# Side-chain changes in a minibinder against ribonuclease P protein

The target was the ribonuclease P protein component from Prevotellaceae.

Target sequence: MERTVHRLTFPKRERMVSQRQIDELFGGGHSSSLAAYPLRAVFLKKERQQGDSPVQLLISVPKKRFHHAVDRNRVKRQIREGWRSHQQVLREALPSDQQLLVALVWLSDQHLLTNEVENRVVSLIQRISEKL

Starting binder: SEDEEEEEFVREIIREAENGGDLVEILFLMVRYVQRSRDPNAAKRLRELFGSVVRIKVKRVSEERLEELFEQLIEAYDILIDLIELLERRQ

All structures and changes in binding were predicted by computation, and none was confirmed by measurement.

## Binder helices 3 and 4

The first variant was R47V/R55E/E63R/I81E. Binder Arg47 had hydrogen-bonded to the backbone of target Gly29, Arg55 had grazed target Asp23 and Gly27, Glu63 had paired with target Arg15, and Ile81 had rested on target Ser33. The variant was predicted to bind far worse than the starting design, with no reliable placement on the target. The charge reversals may have set like charges against target Asp23 and Arg15.

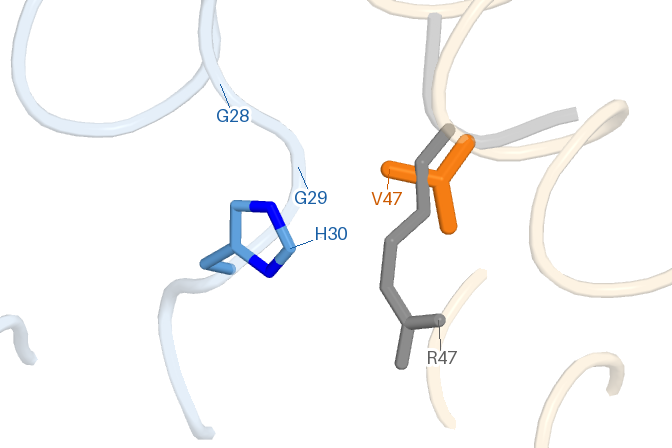
R47V laid onto the starting pose near target Gly28, Gly29 and His30, with the old side chain gray, the new one orange and target residues blue. These views use one predicted model apiece and draw its polar contacts as dashes; the text counts only contacts that most of the models share.

F50W/V54L/L66V altered binder Phe50 and Val54, both against target Phe26, and Leu66, against target Ser18, Gln19 and Ile22. The predicted effect was negative. Trp50 traded packing on target Phe26 for a backbone hydrogen bond, Leu54 kept the old contacts, and Val66 reached only target Val17 and Ser18. Poorer coverage of target Phe26 and Ile22 may have been responsible.

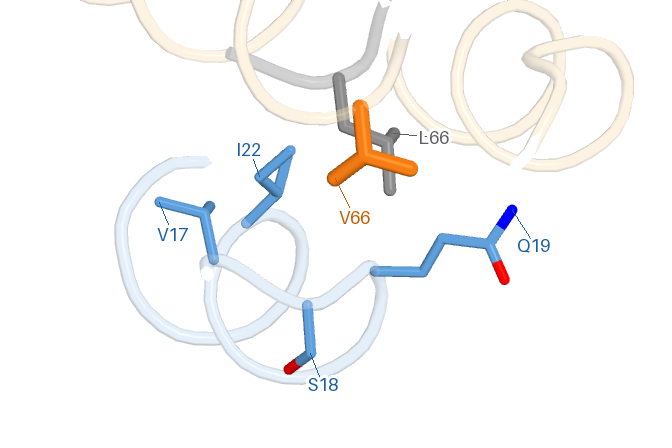
L66V with target Val17, Ser18, Gln19 and Ile22.

In E71D/L73I/D78N, the replaced residues had hydrogen-bonded to target Ser60 (Glu71), packed against target Phe26 (Leu73) and formed a salt bridge with target Arg40 (Asp78). The calculation was essentially indifferent, and the starting design remained the incumbent. Each new residue kept that partner, Asn78 through a hydrogen bond. A new salt bridge from binder Arg55 to target Asp23 perhaps offset contacts lost at target Phe26 and Gly29.

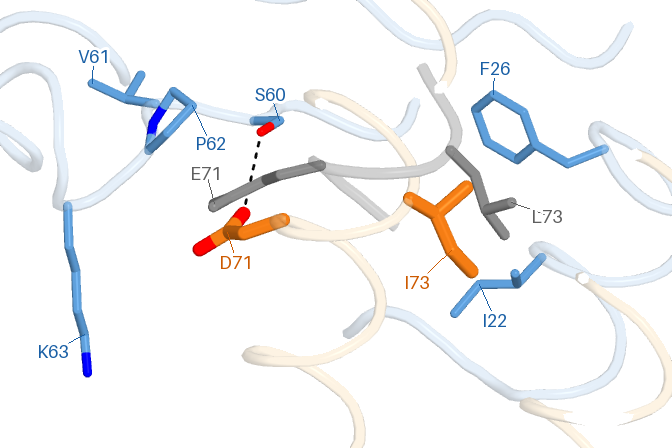
E71D and L73I with target Ile22, Phe26, Ser60 and Pro62.

I74V removed one methylene from a helix 4 residue lying against target Phe26 and Val105. This variant was predicted to bind better and became the incumbent. Val74 retained both contacts and added target Val42, suggesting that the smaller side chain let the helix settle more snugly onto the target's strands.

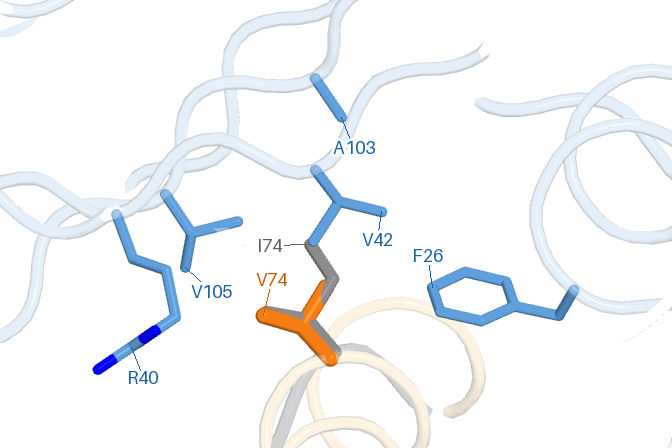
I74V with target Phe26, Val42 and Val105.

## Helix 4 and the surface around target Phe26

R55W/L66F/L73Y/Y77H placed aromatic residues at four sites. Binder Arg55 had lain near target Asp23, Leu66 on target Ile22 and Leu73 on target Phe26, while Tyr77 had hydrogen-bonded to the target backbone from Gly29 to Ser31. The calculation strongly disfavored the variant and gave no dependable complex. The added bulk at 55, 66 and 73 may have crowded the interface, although no mutation was isolated.

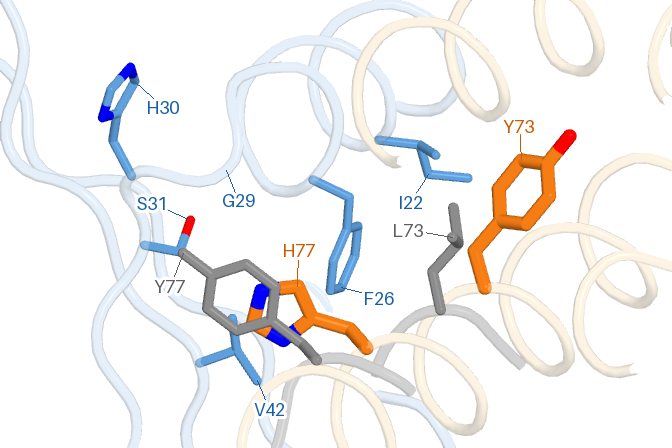
Y77H and L73Y with target Ile22, Phe26, His30 and Ser31.

Next came R55K/F70L/D78N/D82T. Binder Phe70 had covered target Val17, Ile22, Phe26, Ser60, Ala103 and Val105, and Asp78 had bonded to target Ser33 and Arg40; Arg55 had made only glancing contact and Asp82 none that persisted. The predicted effect was positive, and all four mutations were carried forward. Lys55 formed a salt bridge with target Asp23, Leu70 touched target Val17 and Phe26, Asn78 rested against target Arg40, and Thr82 stayed clear. Binder Glu75 also paired with target Arg65. The new charge pairs may have helped, but credit could not be assigned.

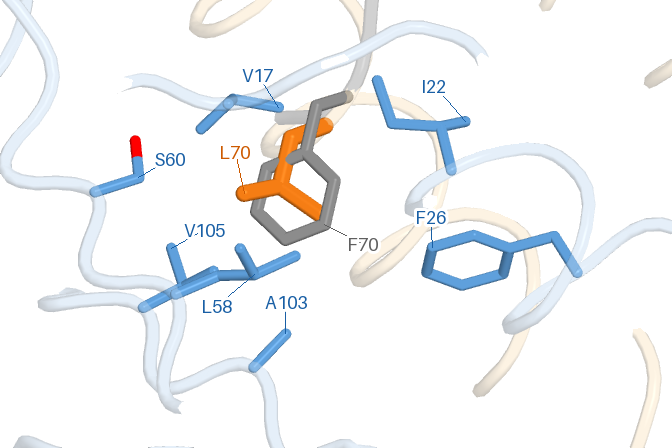
F70L with target Val17, Ile22, Phe26 and Val105.

L73I, this time alone, exchanged the leucine against target Phe26 for its isomer. Binding was predicted to be worse than for the incumbent. Ile73 still met that ring, but binder Phe50 lost it and binder Leu69 lost target Ile22. Branching closer to the backbone probably disturbed the neighboring side chains.

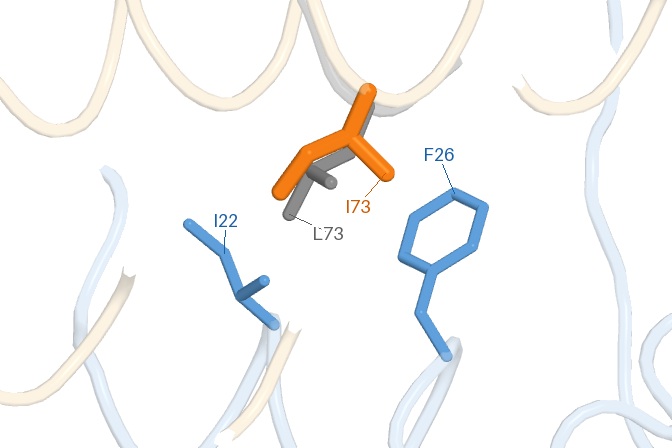
L73I with target Ile22 and Phe26.

K59Q/E67N/L70Y/Y77L replaced binder Lys59, which brushed target Gln19; Glu67, paired with target Lys76; Leu70, on target Val17 and Phe26; and Tyr77, bonded to the target backbone around His30. The variant was heavily disfavored by the calculation. Although Tyr70 touched more of the target and Asn67 bonded to the backbone of target Val17, the salt bridge was gone and Leu77 offered only packing. Lost polar contacts, or a hydroxyl in a largely nonpolar patch, could explain the result.

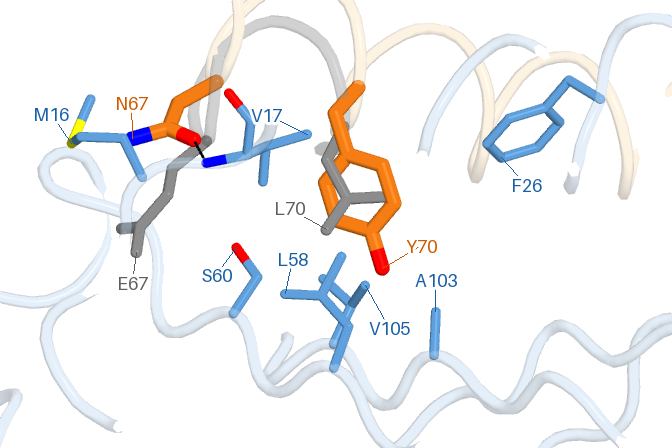
L70Y and E67N with target Val17, Phe26, Leu58 and Ser60.

E67Q/Y77H/I81M also altered the partner of target Lys76 and the tyrosine bonded to the target's Gly29–Ser31 backbone, along with binder Ile81, which by then lacked a stable contact. It was predicted to bind better and replaced the incumbent. Gln67 hydrogen-bonded to target Ser60 and the Ile59 backbone. His77 bonded to the side chain and backbone of target Ser31 while packing on target Phe26, Ser32 and Val42, and Met81 made only light contact. Polar groups well placed along the strand edges plausibly helped, and Y77H was evidently compatible with this setting despite its earlier showing.

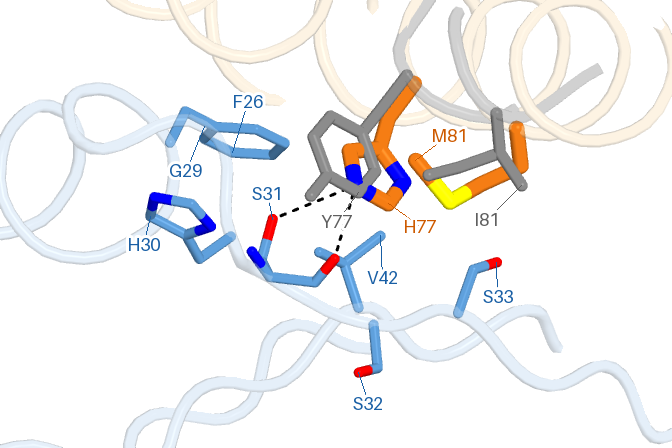
Y77H and I81M with target Phe26, Ser31, Ser32, Ser33 and Val42.

L73M put an unbranched, flexible side chain where leucine had met target Phe26. The calculation disfavored it. Met73 kept that contact, but binder Leu66 lost target Ile22. As with isoleucine, a change of shape seemed to loosen packing nearby.

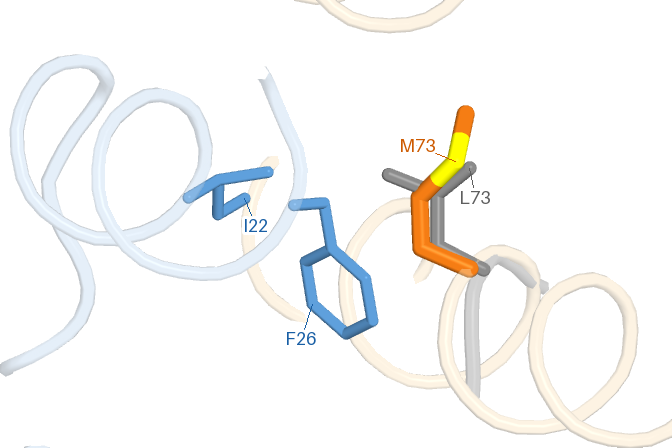
L73M with target Ile22 and Phe26.

## The start of helix 4 and the target's strands

In V61D/L66H/Q67V/H77V, binder Val61 had skimmed target Gln19, Leu66 had covered target Val17, Ser18, Gln19 and Ile22, and Gln67 and His77 had bonded to target Ser60 and Ser31, respectively. The predicted effect was strongly negative, and no credible pose emerged. Valine could supply neither side chain's hydrogen bonds, and histidine probably suited the nonpolar site at 66 poorly.

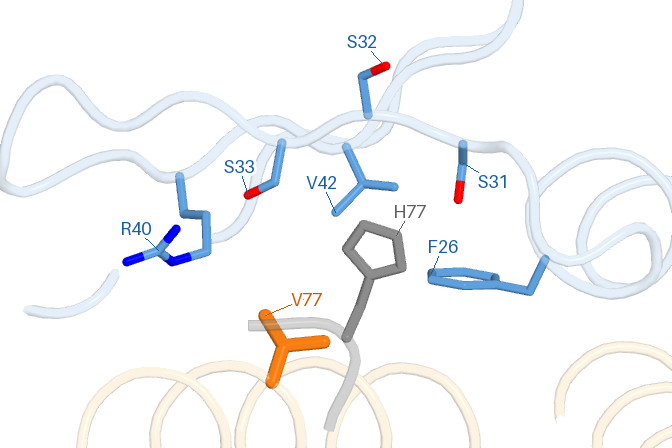
H77V laid onto the incumbent's pose near target Phe26, Ser31 and Val42.

L66P/L73Y/V74Y changed three aliphatic residues: Leu66 on target Ile22, Leu73 on target Phe26, and Val74 on target Arg40, Val42 and Val105. Much worse binding was predicted, with the binder's position unresolved. Proline may have distorted helix 4, and tyrosine was probably too large for a site where valine had outperformed isoleucine.

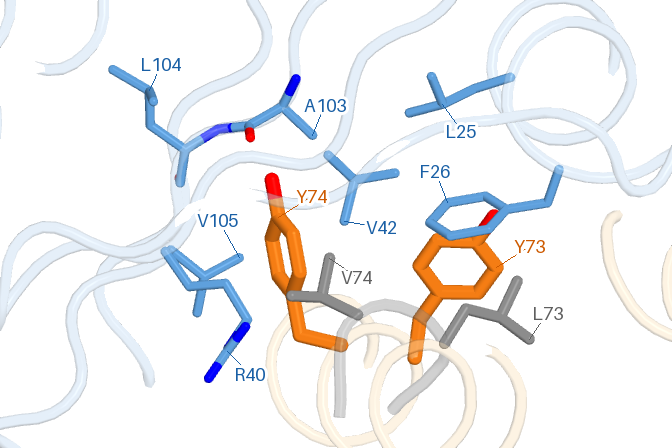
V74Y and L73Y laid onto the incumbent's pose near target Phe26, Val42 and Val105.

G51A/S62R/E71D involved binder Gly51, just within reach of target Phe26, Gly27 and Gly29; Ser62, a loop residue without a steady partner; and Glu71, against target Ser60 and Pro62. The predicted effect was neutral, so the incumbent was retained. Ala51 packed on target Gly27 and Gly28, Arg62 found no partner, and Asp71 kept the hydrogen bond to target Ser60. The added packing may have balanced contacts lost by binder Leu66 and Val74.

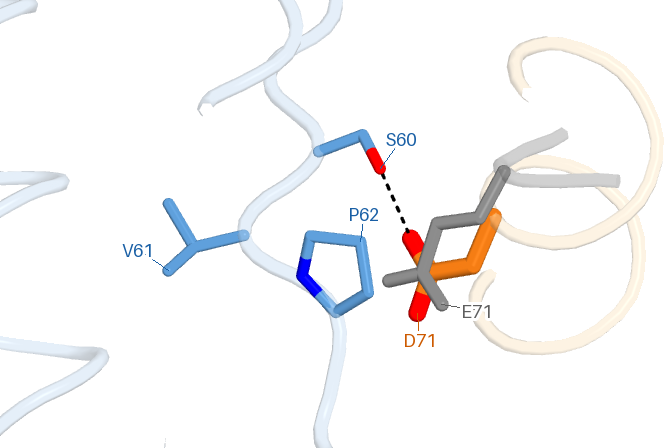
E71D with target Ser60, Val61 and Pro62.

The single mutation L66F enlarged the residue seated among target Val17, Ser18, Gln19 and Ile22. It was predicted to bind far worse. Phe66 reached target Phe10 but left Val17, while binder Gln67 lost its bond to target Ile59 and binder Leu69 lost target Ile22. The rigid ring apparently shifted this end of the helix.

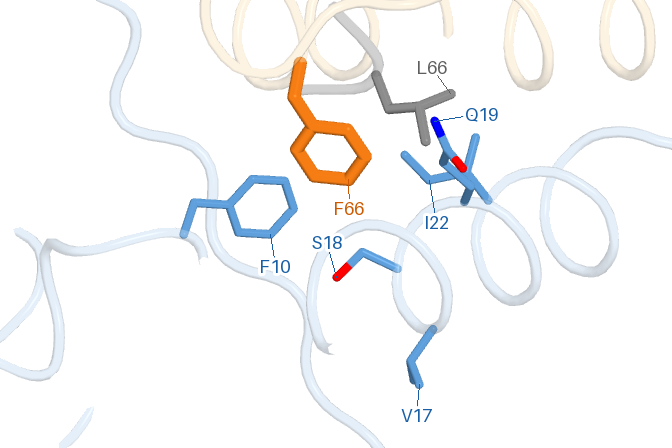
L66F with target Phe10, Val17, Ser18, Gln19 and Ile22.

R47N/V54G/Q67L/N78Q replaced binder Arg47, Gln67 and Asn78, hydrogen-bonded to target Gly29, Ser60 and Arg40, respectively, and Val54, which lay on target Phe26 and Gly27. The calculation weighed heavily against it and could not dock it convincingly. Leucine lacked glutamine's bonding groups, and glycine probably both opened a gap and weakened helix 3.

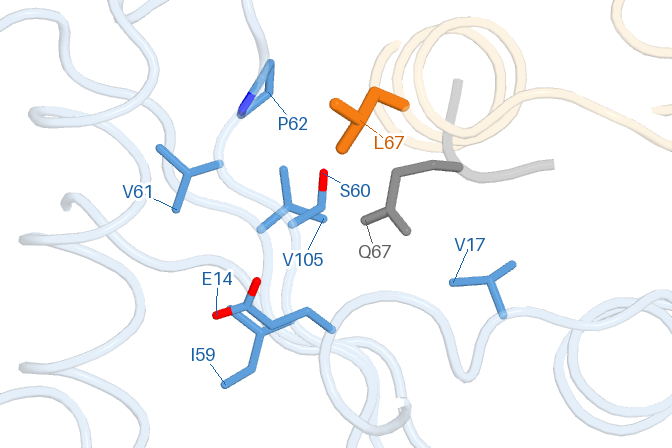
Q67L laid onto the incumbent's pose near target Val17, Ile59 and Ser60.

R47Q/L66F/H77K affected the binder's contacts with target Gly29 (Arg47), Ile22 (Leu66) and Ser31 (His77). Its predicted effect was sharply negative, and the pose was uncertain. Because L66F had been so costly alone, the result said little about the other mutations.

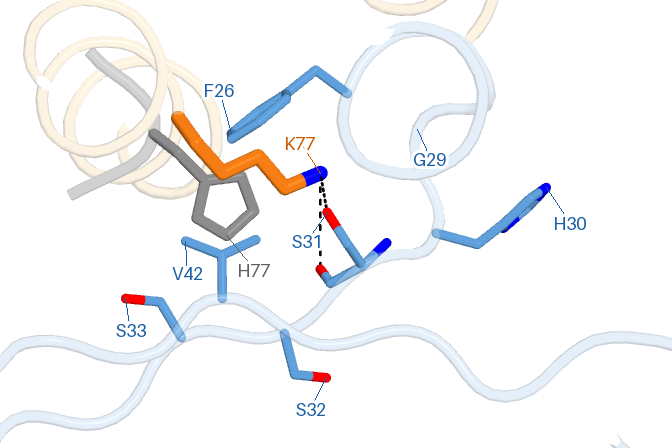
H77K laid out with target Phe26, Ser31, Ser32 and Val42.

K59R/L66Y/E71D changed binder Lys59, at the fringe of target Gln19, Leu66, against target Val17 and Ile22, and Glu71, bonded to target Ser60. The variant was strongly disfavored, without a trustworthy complex. Tyr66 was the likeliest cause, since it resembled phenylalanine, whereas K59R was conservative and E71D had appeared in two neutral variants.

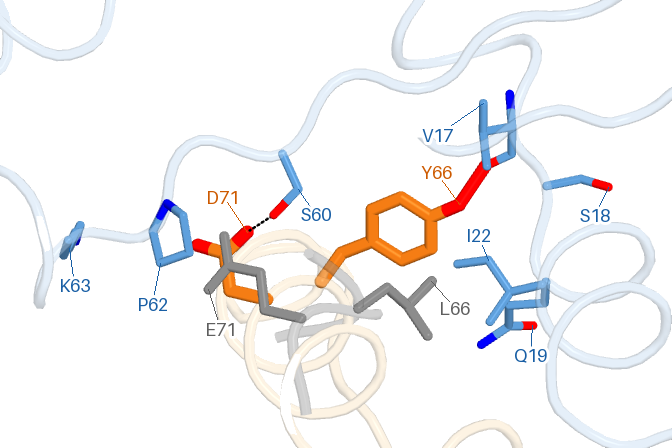
L66Y and E71D with target Val17, Ile22, Ser60 and Pro62.

## The contacts with target Ile22 and Phe26

F50Y added a hydroxyl to the helix 3 ring that packed against target Phe26. Predicted binding was far worse than the incumbent's. Tyr50 scarcely reached that residue, and binder Lys55 and Leu66 lost target Gly27 and Ile22, respectively. The hydroxyl may have lacked room or a bonding partner, displacing the ring.

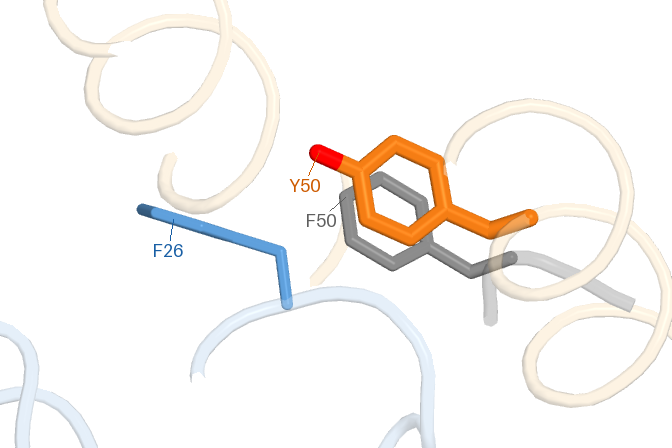
F50Y with target Phe26.

V54P/L66A/L70A replaced binder Val54, on target Phe26 and Gly27, Leu66, on target Val17 and Ile22, and Leu70, on target Val17, Phe26 and Leu58. The calculation returned a large negative effect and no settled pose. The alanines presumably left the hydrophobic patch uncovered, while proline may have disrupted helix 3.

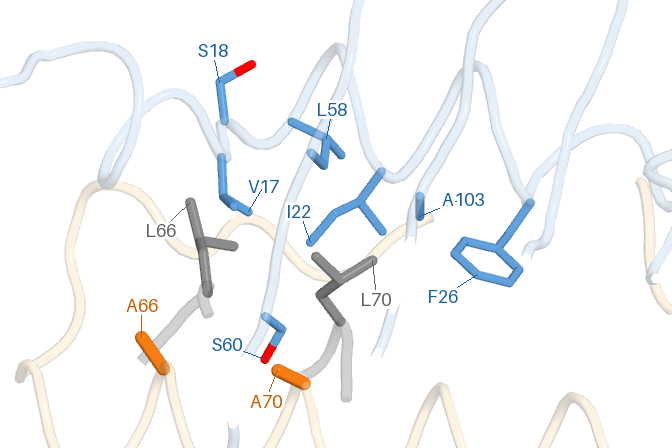
L70A and L66A laid onto the incumbent's pose near target Val17, Ile22, Phe26 and Leu58.

## The interface as a whole

The best design was the E67Q/Y77H/I81M variant, which also inherited I74V and R55K/F70L/D78N/D82T. It was predicted to bind far better than the starting design, with a confidently modelled interface.

Final binder: SEDEEEEEFVREIIREAENGGDLVEILFLMVRYVQRSRDPNAAKRLRELFGSVVKIKVKRVSEERLQELLEQLVEAHNILMTLIELLERRQ

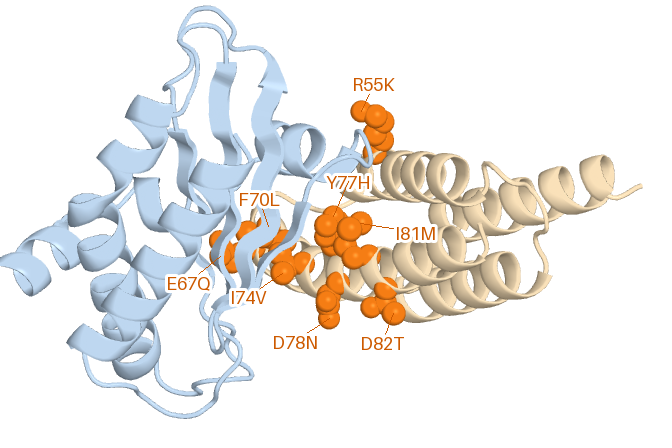
The final complex, with the target pale blue, the binder pale orange and side chains that differ from the start as orange spheres.

The predictions favored a closely fitted nonpolar center over target Val17, Ile22, Phe26, Val42 and Val105, carried by binder Phe50, Val54, Val58, Leu66, Leu69, Leu70, Leu73 and Val74. Single mutations gave the firmest evidence: phenylalanine was preferred to tyrosine at 50, leucine to phenylalanine at 66, leucine to isoleucine or methionine at 73, and valine to isoleucine at 74.

Around that center, the favored design matched polar side chains to particular target groups: binder Arg47 to the Gly29 backbone, Lys55 to Asp23, Gln67 to Ile59 and Ser60, Glu71 to Ser60, Glu75 to Lys64, His77 to Ser31, and Asn78 to Arg40. These preferences, like that for Leu70, were less certain because they rested on combined mutations or modelled contacts alone.

The calculations argued against aromatic bulk at binder position 66 and a hydroxyl on the ring at 50. From combined mutations, they also counseled against tyrosine at 70, 73 or 74, proline or glycine in the contact helices, shrinking the central leucines to alanine, and nonpolar residues at 67 or 77.